Biochemist: Which surface of the target does the binder cover?

Structural biologist: A patch of helices, strands and loops on glucosamine 6-phosphate N-acetyltransferase from Anaeramoeba flamelloides. The structures and binding changes are all computer predictions, not laboratory measurements.

Biochemist: The target sequence is: MEIELKWIDTEEPLFEQVKTHRWINLLQPLGMPFDYIEGPNDRHPNSFHLVALRDDKVVGSCSLISVEGSDRAKFYQMSVKKEFRGKGIGKKILLEVISTLKEKKKIKTKNKLFEKKINVLFCNGIQFAIRFYERLNFKKVGEMFVQGGYEHYKMEYDLNL

The starting nanobody, numbered sequentially along its chain, is: QVQLVESGGGLVQAGGSLRLSCAASGRTSSIMVIGWFRQAPGKEREIVGAINLDDNGTYYADSVRGRVTISRDYAQNTVYLQMNSLKPEDTAVYYCAAGKDNSWYLIREPKNYDYWGQGTQVTVSS

Here is the predicted structure of the unmutated complex.
């Protein structure tokens, strides 16, 4: 299976496919409002979107924002197209995020450039995805909390290990 | 158990600027979002903007976008609302509010917020 990974920003046409992908494969199945397909973080200067492509179509995506005033980055809206689940695409996406941040590679899109040292990568992991993150060596931090009607834990990866 | 205190309101001429502060105290560990709301006479309370406390992401209502900035001082446990290019229609009581759910579609809704400050008056003269 040939999967291309590409960093984009919201001004690139491919981001419209990311929004459709988010709706069909993540948000609609969870009963989330349609408005959640794009949030305020997506257009932030410190935000970037990693897409997994097959035949020029989005089959997976993950979004990353560098937290202003800190050495932390959050990934969010992680999803893989239903037909492609169980084939390691989610792992491939997150390993690329980790590798990029560990090796201090520049994230360059058509309109943006990011180069900043990040020490901690985190997400608010929904309960049913916690094992997936743990297998990738993320650690559960703090207590359970509820967001959007679902149980979550903060999941952290120390990029210096 | 969470207390919020607004400050920085007052009288300003149209075109001027004000900086509002929201100081939080008490058991704030479960607070995930701080929202700024306003209520003009005879109108419903409406969102001005909000800050997501886990990633510092910000949201601004269309009526104020480009004229306000929300920022945060971790050392003082304080959130600021910087308002520029003020108009007479910005005249209102401004409230900060704290909530536990930072899902962005909920941050616009007053009922998402469990704790409210007393409000601070902003008056913009023409």
């Amino acid at each position: 299976m040939e999967i291309e990974l590409k960093w984009i920003d919201t001004e690139e046409p491919l981001f419209e496919q990311v929004k459709t992908h988010r709706w069909i494969n993540l948000l609609q199945p969870l009963g989330m409002p349609f408005d959640y397909i794009e949030g305020p973080n997506d257009r932030h200067p410190n935000s970037f979107h990693l897409v997994a492509l097959r035949d020029d179509k989005v089959v997976g995506s993950c979004s990353l924002i560098s937290v202003e005033g800190s050495d932390r980055a959050k990934f969010y809206q992680m999803s893989v197209k239903k037909e492609f689940r169980g084939k390691g695409i989610g792992k491939k996406i997150l390993l690329e995020v980790i590798s990029t941040l560990k090796e201090k590679k520049k994230i360059k899109t058509k309109n943006k450039l990011f180069e900043k040292k990040i020490n901690v990568l985190f997400c608010n992991g929904i309960q049913f995805a916690i094992r997936f993150y743990e297998r990738l060596n993320f650690k559960k931090v703090g207590e359970m909390f509820v967001q959007g009607g679902y149980e979550h834990y903060k999941m952290e990866y120390d990029l210096n290990l | 158990q969470v207390q919020l205190v607004e400050s920085g309101g007052g009288l300003v001429q149209a075109g001027g600027s004000l900086r509002l502060s929201c100081a939080a105290s008490g058991r704030t560990s479960s607070i995930m979002v701080i929202g700024w709301f306003r209520q003009a006479p005879g109108k419903e309370r409406e969102i001005v903007g909000a800050i997501n406390l886990d990633d510092n992401g910000t949201y601004y209502a269309d009526s104020v976008r480009g004229r306000v900035t929300i920022s945060r001082d971790y050392a003082q446990n304080t959130v600021y609302l910087q308002m520029n290019s003020l108009k007479p229609e910005d005249t209102a009581v401004y409230y900060c509010a704290a909530g536990k759910d930072n899902s962005w579609y909920l941050i616009r809704e007053p009922k998402n917020y469990d704790y409210w400050g007393q409000g601070t008056q902003v008056t913009v003269s023409s």

Trial 1 makes Gly57→Gln and Tyr59→Gln in CDR2. What happens?

Structural biologist: Predicted binding is much weaker. Gly57 only grazes the target's Asn41, whereas Gln57 reaches His44 and Ile65. Position 59 still touches the target's Pro40, but losing an aromatic ring against proline may be costly.

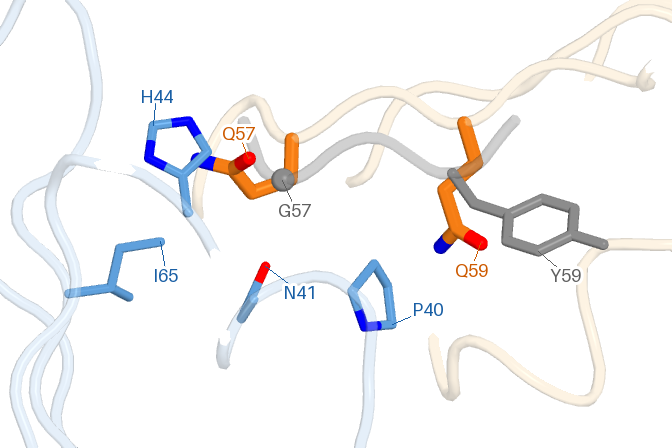
Gly57→Gln and Tyr59→Gln near the target's Pro40, Asn41 and His44, with old side chains gray, new ones orange and target residues blue. Throughout, dashed lines are the polar contacts of just the one model drawn; some don't hold up in repeat predictions, and the text doesn't count them.

Biochemist: Trial 2 combines Met32→Ile in CDR1, Asp54→Glu in CDR2 and Ser103→Ala in CDR3.

Structural biologist: It scores below the starting design. Glu54 keeps aspartate's bonds to the target's Lys74 and Asn124 and adds Phe122. But Ile32 finds no lasting partner, and Ala103 loses serine's hydrogen bond to the target's Gly148 backbone, which may outweigh that gain.

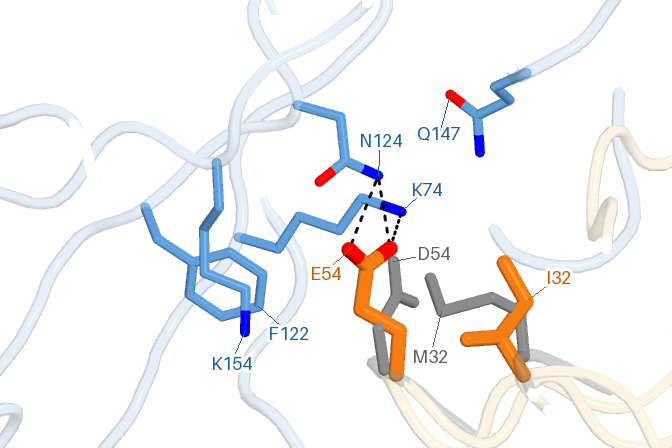
Asp54→Glu and Met32→Ile with the target's Lys74, Phe122, Asn124 and Gln147.

Biochemist: And trial 3, Asp55→Phe in CDR2 with Tyr105→His and Arg108→Pro in CDR3?

Structural biologist: The predicted effect is strongly negative, and the complex cannot be modelled reliably. Originally, Asp55 bonds to the target's Lys74 and Asn41, Tyr105 lies against its Met32, Pro33 and Tyr36, and Arg108 pairs with its Asp35. Any of the mutations could be responsible.

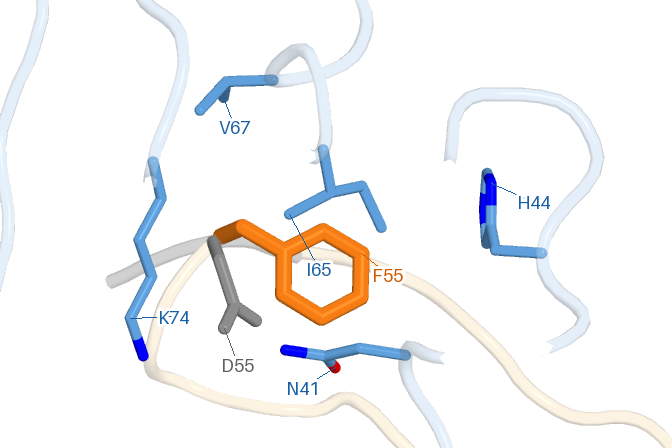
Asp55→Phe near the target's Asn41, Val67 and Lys74.

Biochemist: What about Asp55→Val alone, in trial 4?

Structural biologist: Predicted binding is greatly reduced, with no trustworthy placement. Valine can offer neither a salt bridge to the target's Lys74 nor a side-chain hydrogen bond to Asn41.

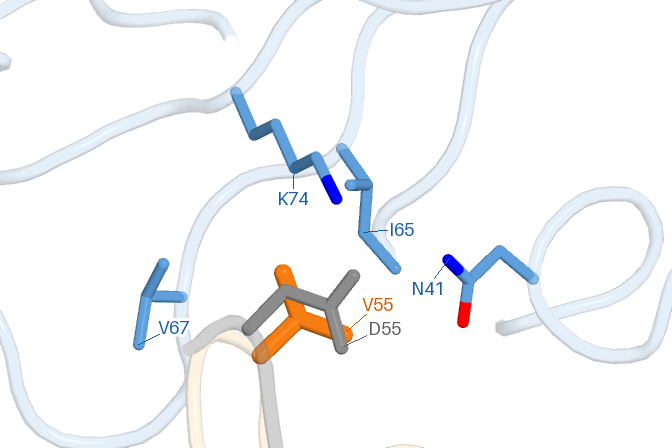
Asp55→Val near the target's Asn41 and Lys74.

Biochemist: Trial 5 is Asp55→Asn.

Structural biologist: It scores far below the start, again with an uncertain arrangement. Asparagine preserves size and hydrogen bonding, so the negative charge facing the target's Lys74 appears to be what matters.

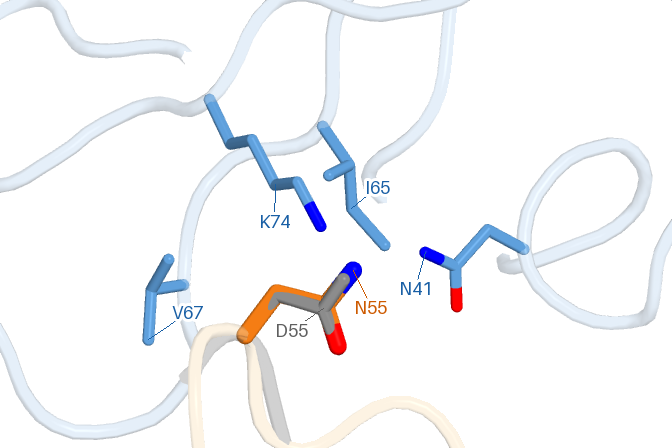
Asp55→Asn, overlaid on the earlier design's pose, near the target's Asn41 and Lys74.

Biochemist: Trial 6 changes CDR3 with Asp101→Trp, Asn102→Asp and Ser103→Ala.

Structural biologist: Predicted binding is improved, and this becomes the running best. Asn102 bonds only to the target's Gln147; Asp102 adds Lys74 and Asn124, while the binder's Asp54 leaves those two for Lys154 and Phe122. Bonds from positions 101 and 103 to the target's Gly148 disappear, and Trp101 makes only light contact, but Ala103's backbone bonds to Gln147. The new charge pairing plausibly helps, though no mutation is isolated.

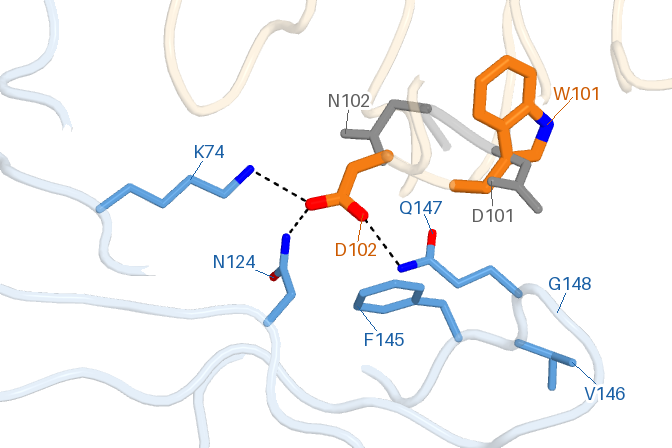
Asn102→Asp and Asp101→Trp with the target's Lys74, Asn124, Gln147 and Gly148.

Biochemist: Trial 7 adds Met32→Trp, Asp55→Gln and Asn56→Ala.

Structural biologist: This is expected to be a much weaker binder, and its position is unresolved. In the running best, the binder's Met32 touches the target's Phe145, and Asn56 in CDR2 bonds to the Glu68 backbone. Still, neutralizing Asp55 could be explanation enough.

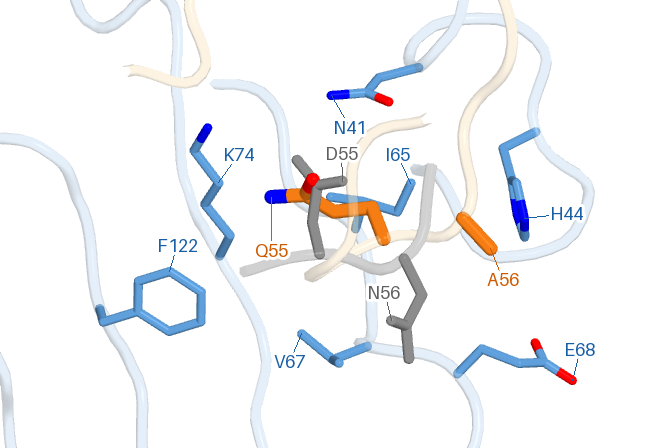
Asp55→Gln and Asn56→Ala near the target's Asn41, Glu68 and Lys74.

Biochemist: How does Asp102→Trp fare in trial 8?

Structural biologist: Predicted binding is sharply reduced. Tryptophan keeps the backbone bond to the target's Gln147 but loses Lys74 and Asn124. The binder's Asp54 returns to those partners, apparently without compensating, and Ala103's backbone bond goes. The site seems to suit a compact acid.

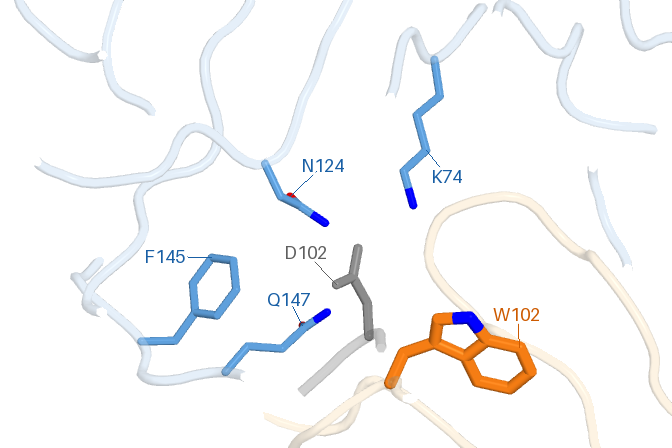
Asp102→Trp with the target's Lys74, Asn124 and Gln147.

Biochemist: Trial 9 has Asp54→Gln, Ala103→Trp and Arg108→Tyr.

Structural biologist: Predicted binding is essentially unchanged, so the running best stays. Trp103 spreads across the target's Met32, Tyr36, Gly148 and His152. Gln54 trades the Lys154 salt bridge for hydrogen bonds to Lys74 and Asn124, and Tyr108 loses the Asp35 pairing. Gains and losses may cancel.

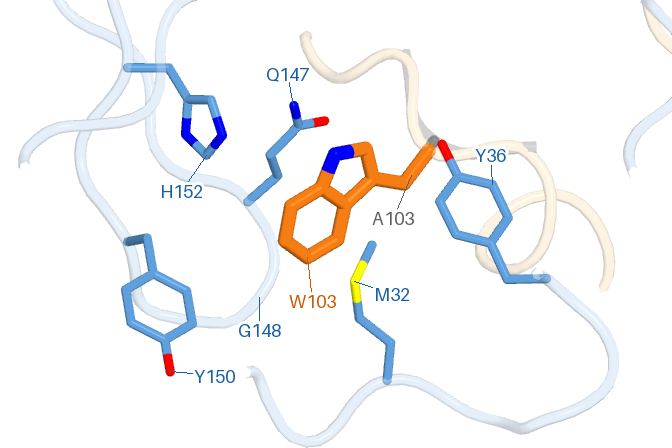
Ala103→Trp with the target's Met32, Tyr36, Gly148 and His152.

Biochemist: Trial 10 applies Met32→Ile and Asp54→Glu to the running best.

Structural biologist: Predicted binding is stronger, and both are carried forward. Ile32 keeps methionine's contact with the target's Phe145. The longer Glu54 spans Lys74 and Lys154 and bonds to Asn124, where aspartate reaches only Lys154 of these. Trial 2 has the same mutations without Trp101 and Asp102, so their value seems to depend on CDR3.

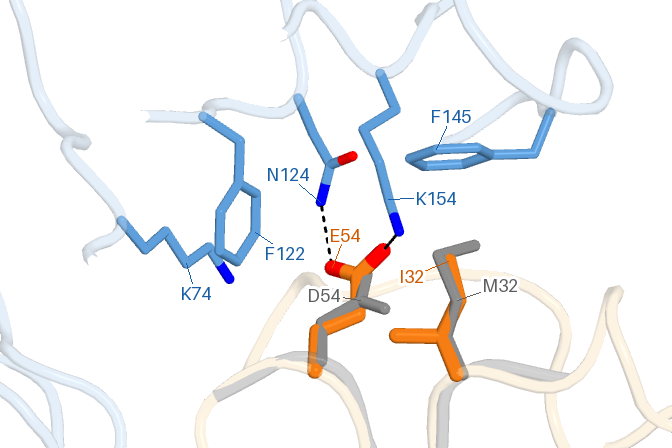
Asp54→Glu and Met32→Ile with the target's Lys74, Asn124, Phe145 and Lys154.

Biochemist: What does Gly57→Val do in trial 11?

Structural biologist: It scores above the running best and replaces it. Valine rests against the target's Pro40 and Asn41, probably filling space that glycine leaves empty. The binder's Trp104 gains a bond to the target's Glu38 backbone. Asp55 loses its Asn41 hydrogen bond, suggesting that bond is dispensable.

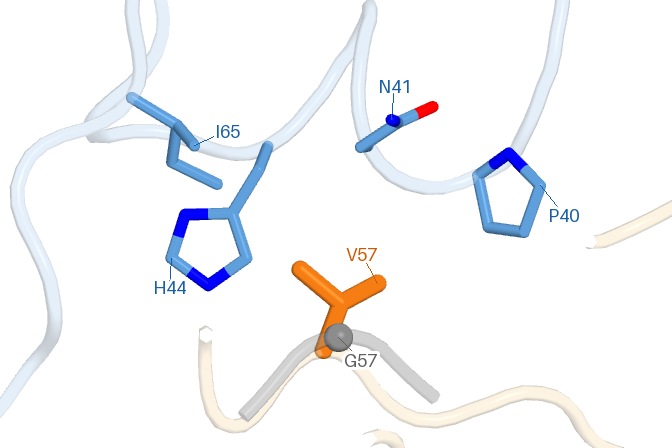
Gly57→Val beside the target's Pro40 and Asn41.

Biochemist: Trial 12 pairs Trp101→Leu with Asp102→Gly.

Structural biologist: The predicted effect is negative. Leu101 only brushes the target's Gln147, which tryptophan now leans on, and Gly102 gives up Lys74, Asn124 and Phe145. The binder's Ile32 and Ala103 lose contacts too. As in trial 8, removing the acid probably contributes.

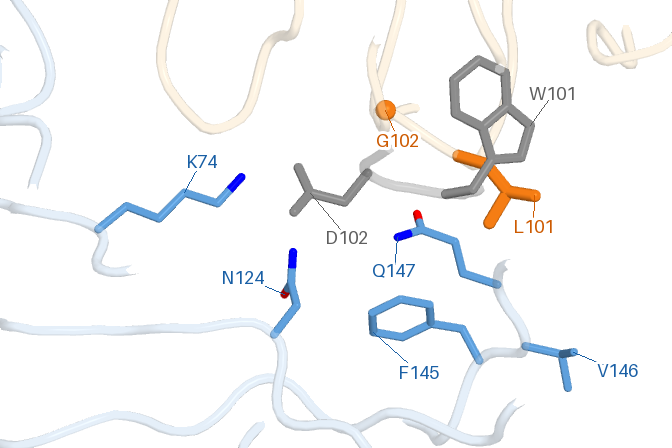
Asp102→Gly and Trp101→Leu with the target's Lys74, Asn124, Phe145 and Gln147.

Biochemist: And Asp55→Gly, in trial 13?

Structural biologist: Predicted binding is far weaker, with no dependable model of the complex. Glycine has no side chain to meet the target's Lys74, again suggesting a need for charge.

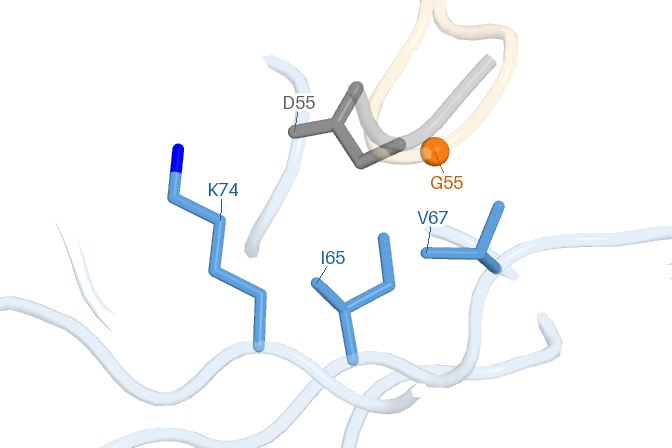
Asp55→Gly near the target's Val67 and Lys74.

Biochemist: Trial 14 makes Ile32→Leu and Ala103→Pro.

Structural biologist: It scores far below the running best. Leu32 still touches the target's Phe145, but Pro103 loses Tyr36 and Gln147, and the binder's Trp104 slips off Asp35 and Tyr36. Proline is the likelier cause, since it lacks a backbone NH and constrains the loop.

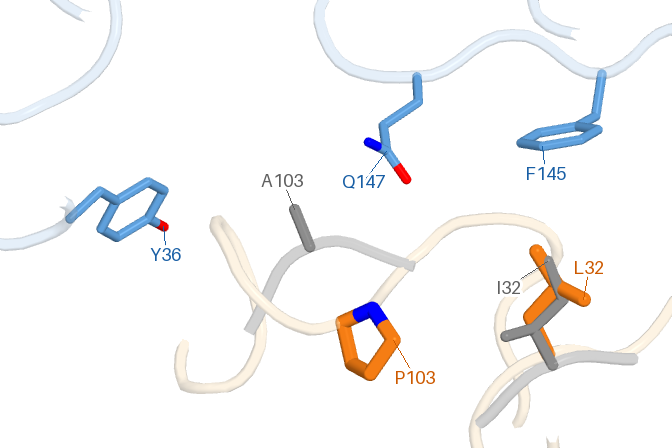
Ala103→Pro and Ile32→Leu with the target's Tyr36, Phe145 and Gln147.

Biochemist: What about Glu54→Leu with Tyr105→Trp, in trial 15?

Structural biologist: Expect a much weaker binder. Leu54 retains the target's Phe122 but cannot bond to Lys74, Lys154 or Asn124, while Trp105 loses Pro33. Glutamine's showing in trial 9 hints that position 54 needs polarity more than charge, though both results involve other mutations.

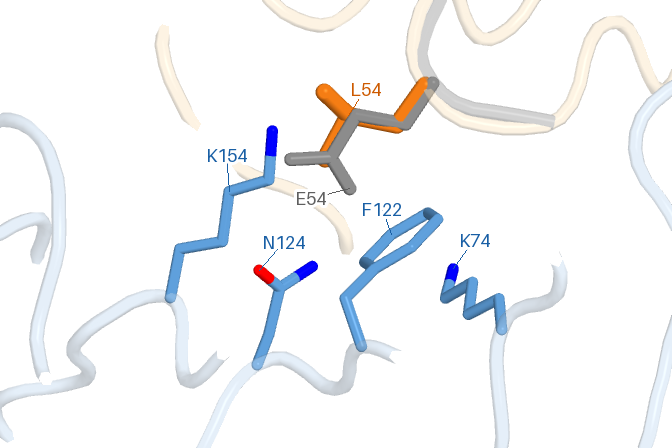
Glu54→Leu with the target's Lys74, Phe122, Asn124 and Lys154.

Biochemist: Trial 16 combines Asp55→Asn, Thr58→Pro and Tyr105→Gly.

Structural biologist: Predicted binding is greatly reduced, and the geometry is too uncertain to read. Thr58, in CDR2, only skims the target's Pro40, but glycine removes Tyr105's ring, and Asp55→Asn alone already has a large predicted cost.

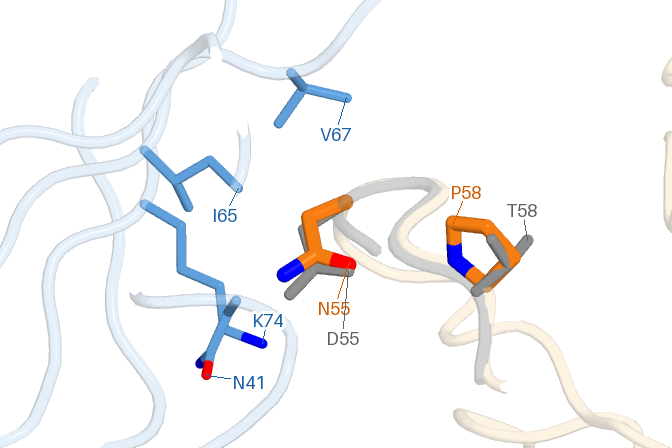
Asp55→Asn and Thr58→Pro, overlaid on the earlier design's pose, near the target's Asn41 and Lys74.

Biochemist: Trial 17 is Ala103→Tyr with Tyr105→Met.

Structural biologist: Predicted binding is weaker. Tyr103 adds contact with the target's Met32 and Gly148 but loses the backbone bond to Gln147, and Met105 no longer reaches the target's Met32. Either loss could matter.

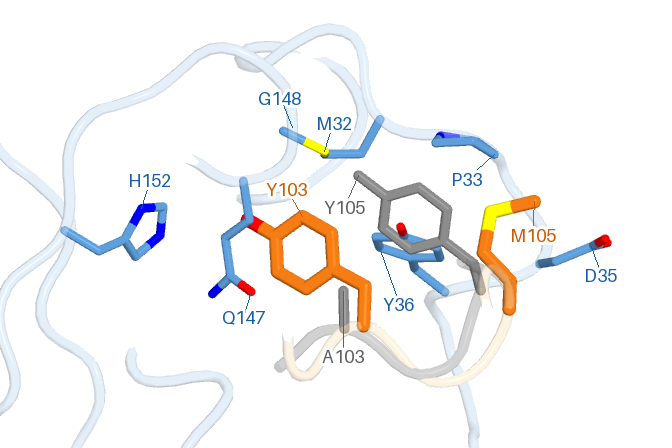
Ala103→Tyr and Tyr105→Met with the target's Met32, Pro33, Tyr36 and Gln147.

Biochemist: Which design is best overall?

Structural biologist: The one from trial 11, carrying Met32→Ile, Asp54→Glu, Gly57→Val, Asp101→Trp, Asn102→Asp and Ser103→Ala. Its interface is confidently modelled, and predicted binding is much stronger than at the start.

Its sequence is: QVQLVESGGGLVQAGGSLRLSCAASGRTSSIIVIGWFRQAPGKEREIVGAINLEDNVTYYADSVRGRVTISRDYAQNTVYLQMNSLKPEDTAVYYCAAGKWDAWYLIREPKNYDYWGQGTQVTVSS

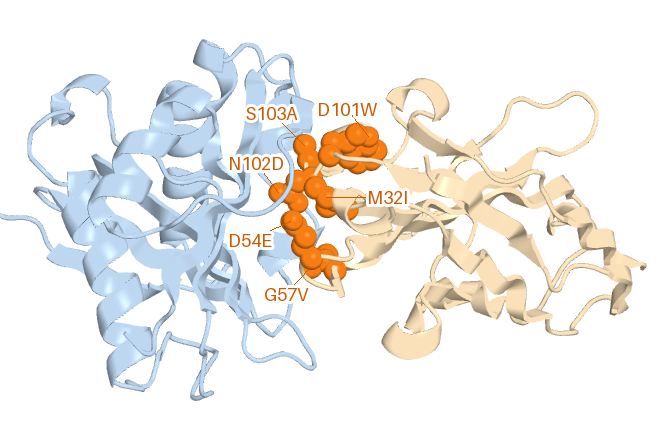
The final complex, with the target pale blue, the binder pale orange and side chains that differ from the start as orange spheres.

Biochemist: So what does this target want from a binder?

Structural biologist: The predictions favor acids around the target's Lys74: Asp55 above all, Asp102, and Glu54, which also reaches Lys154. They favor a compact hydrophobic side chain, valine, at binder position 57, against the target's Pro40.

The favored design also sets Ile32 against the target's Phe145, Trp101 and Ala103 against Gln147, and Trp104 and Tyr105 around Tyr36, with Arg108 pairing with Asp35. These are less certain, since none is changed alone and Trp104 never is.

The predictions argue against neutralizing position 55 or putting tryptophan at 102 and, more tentatively, against leucine at 54, proline at 103 or replacing Tyr105.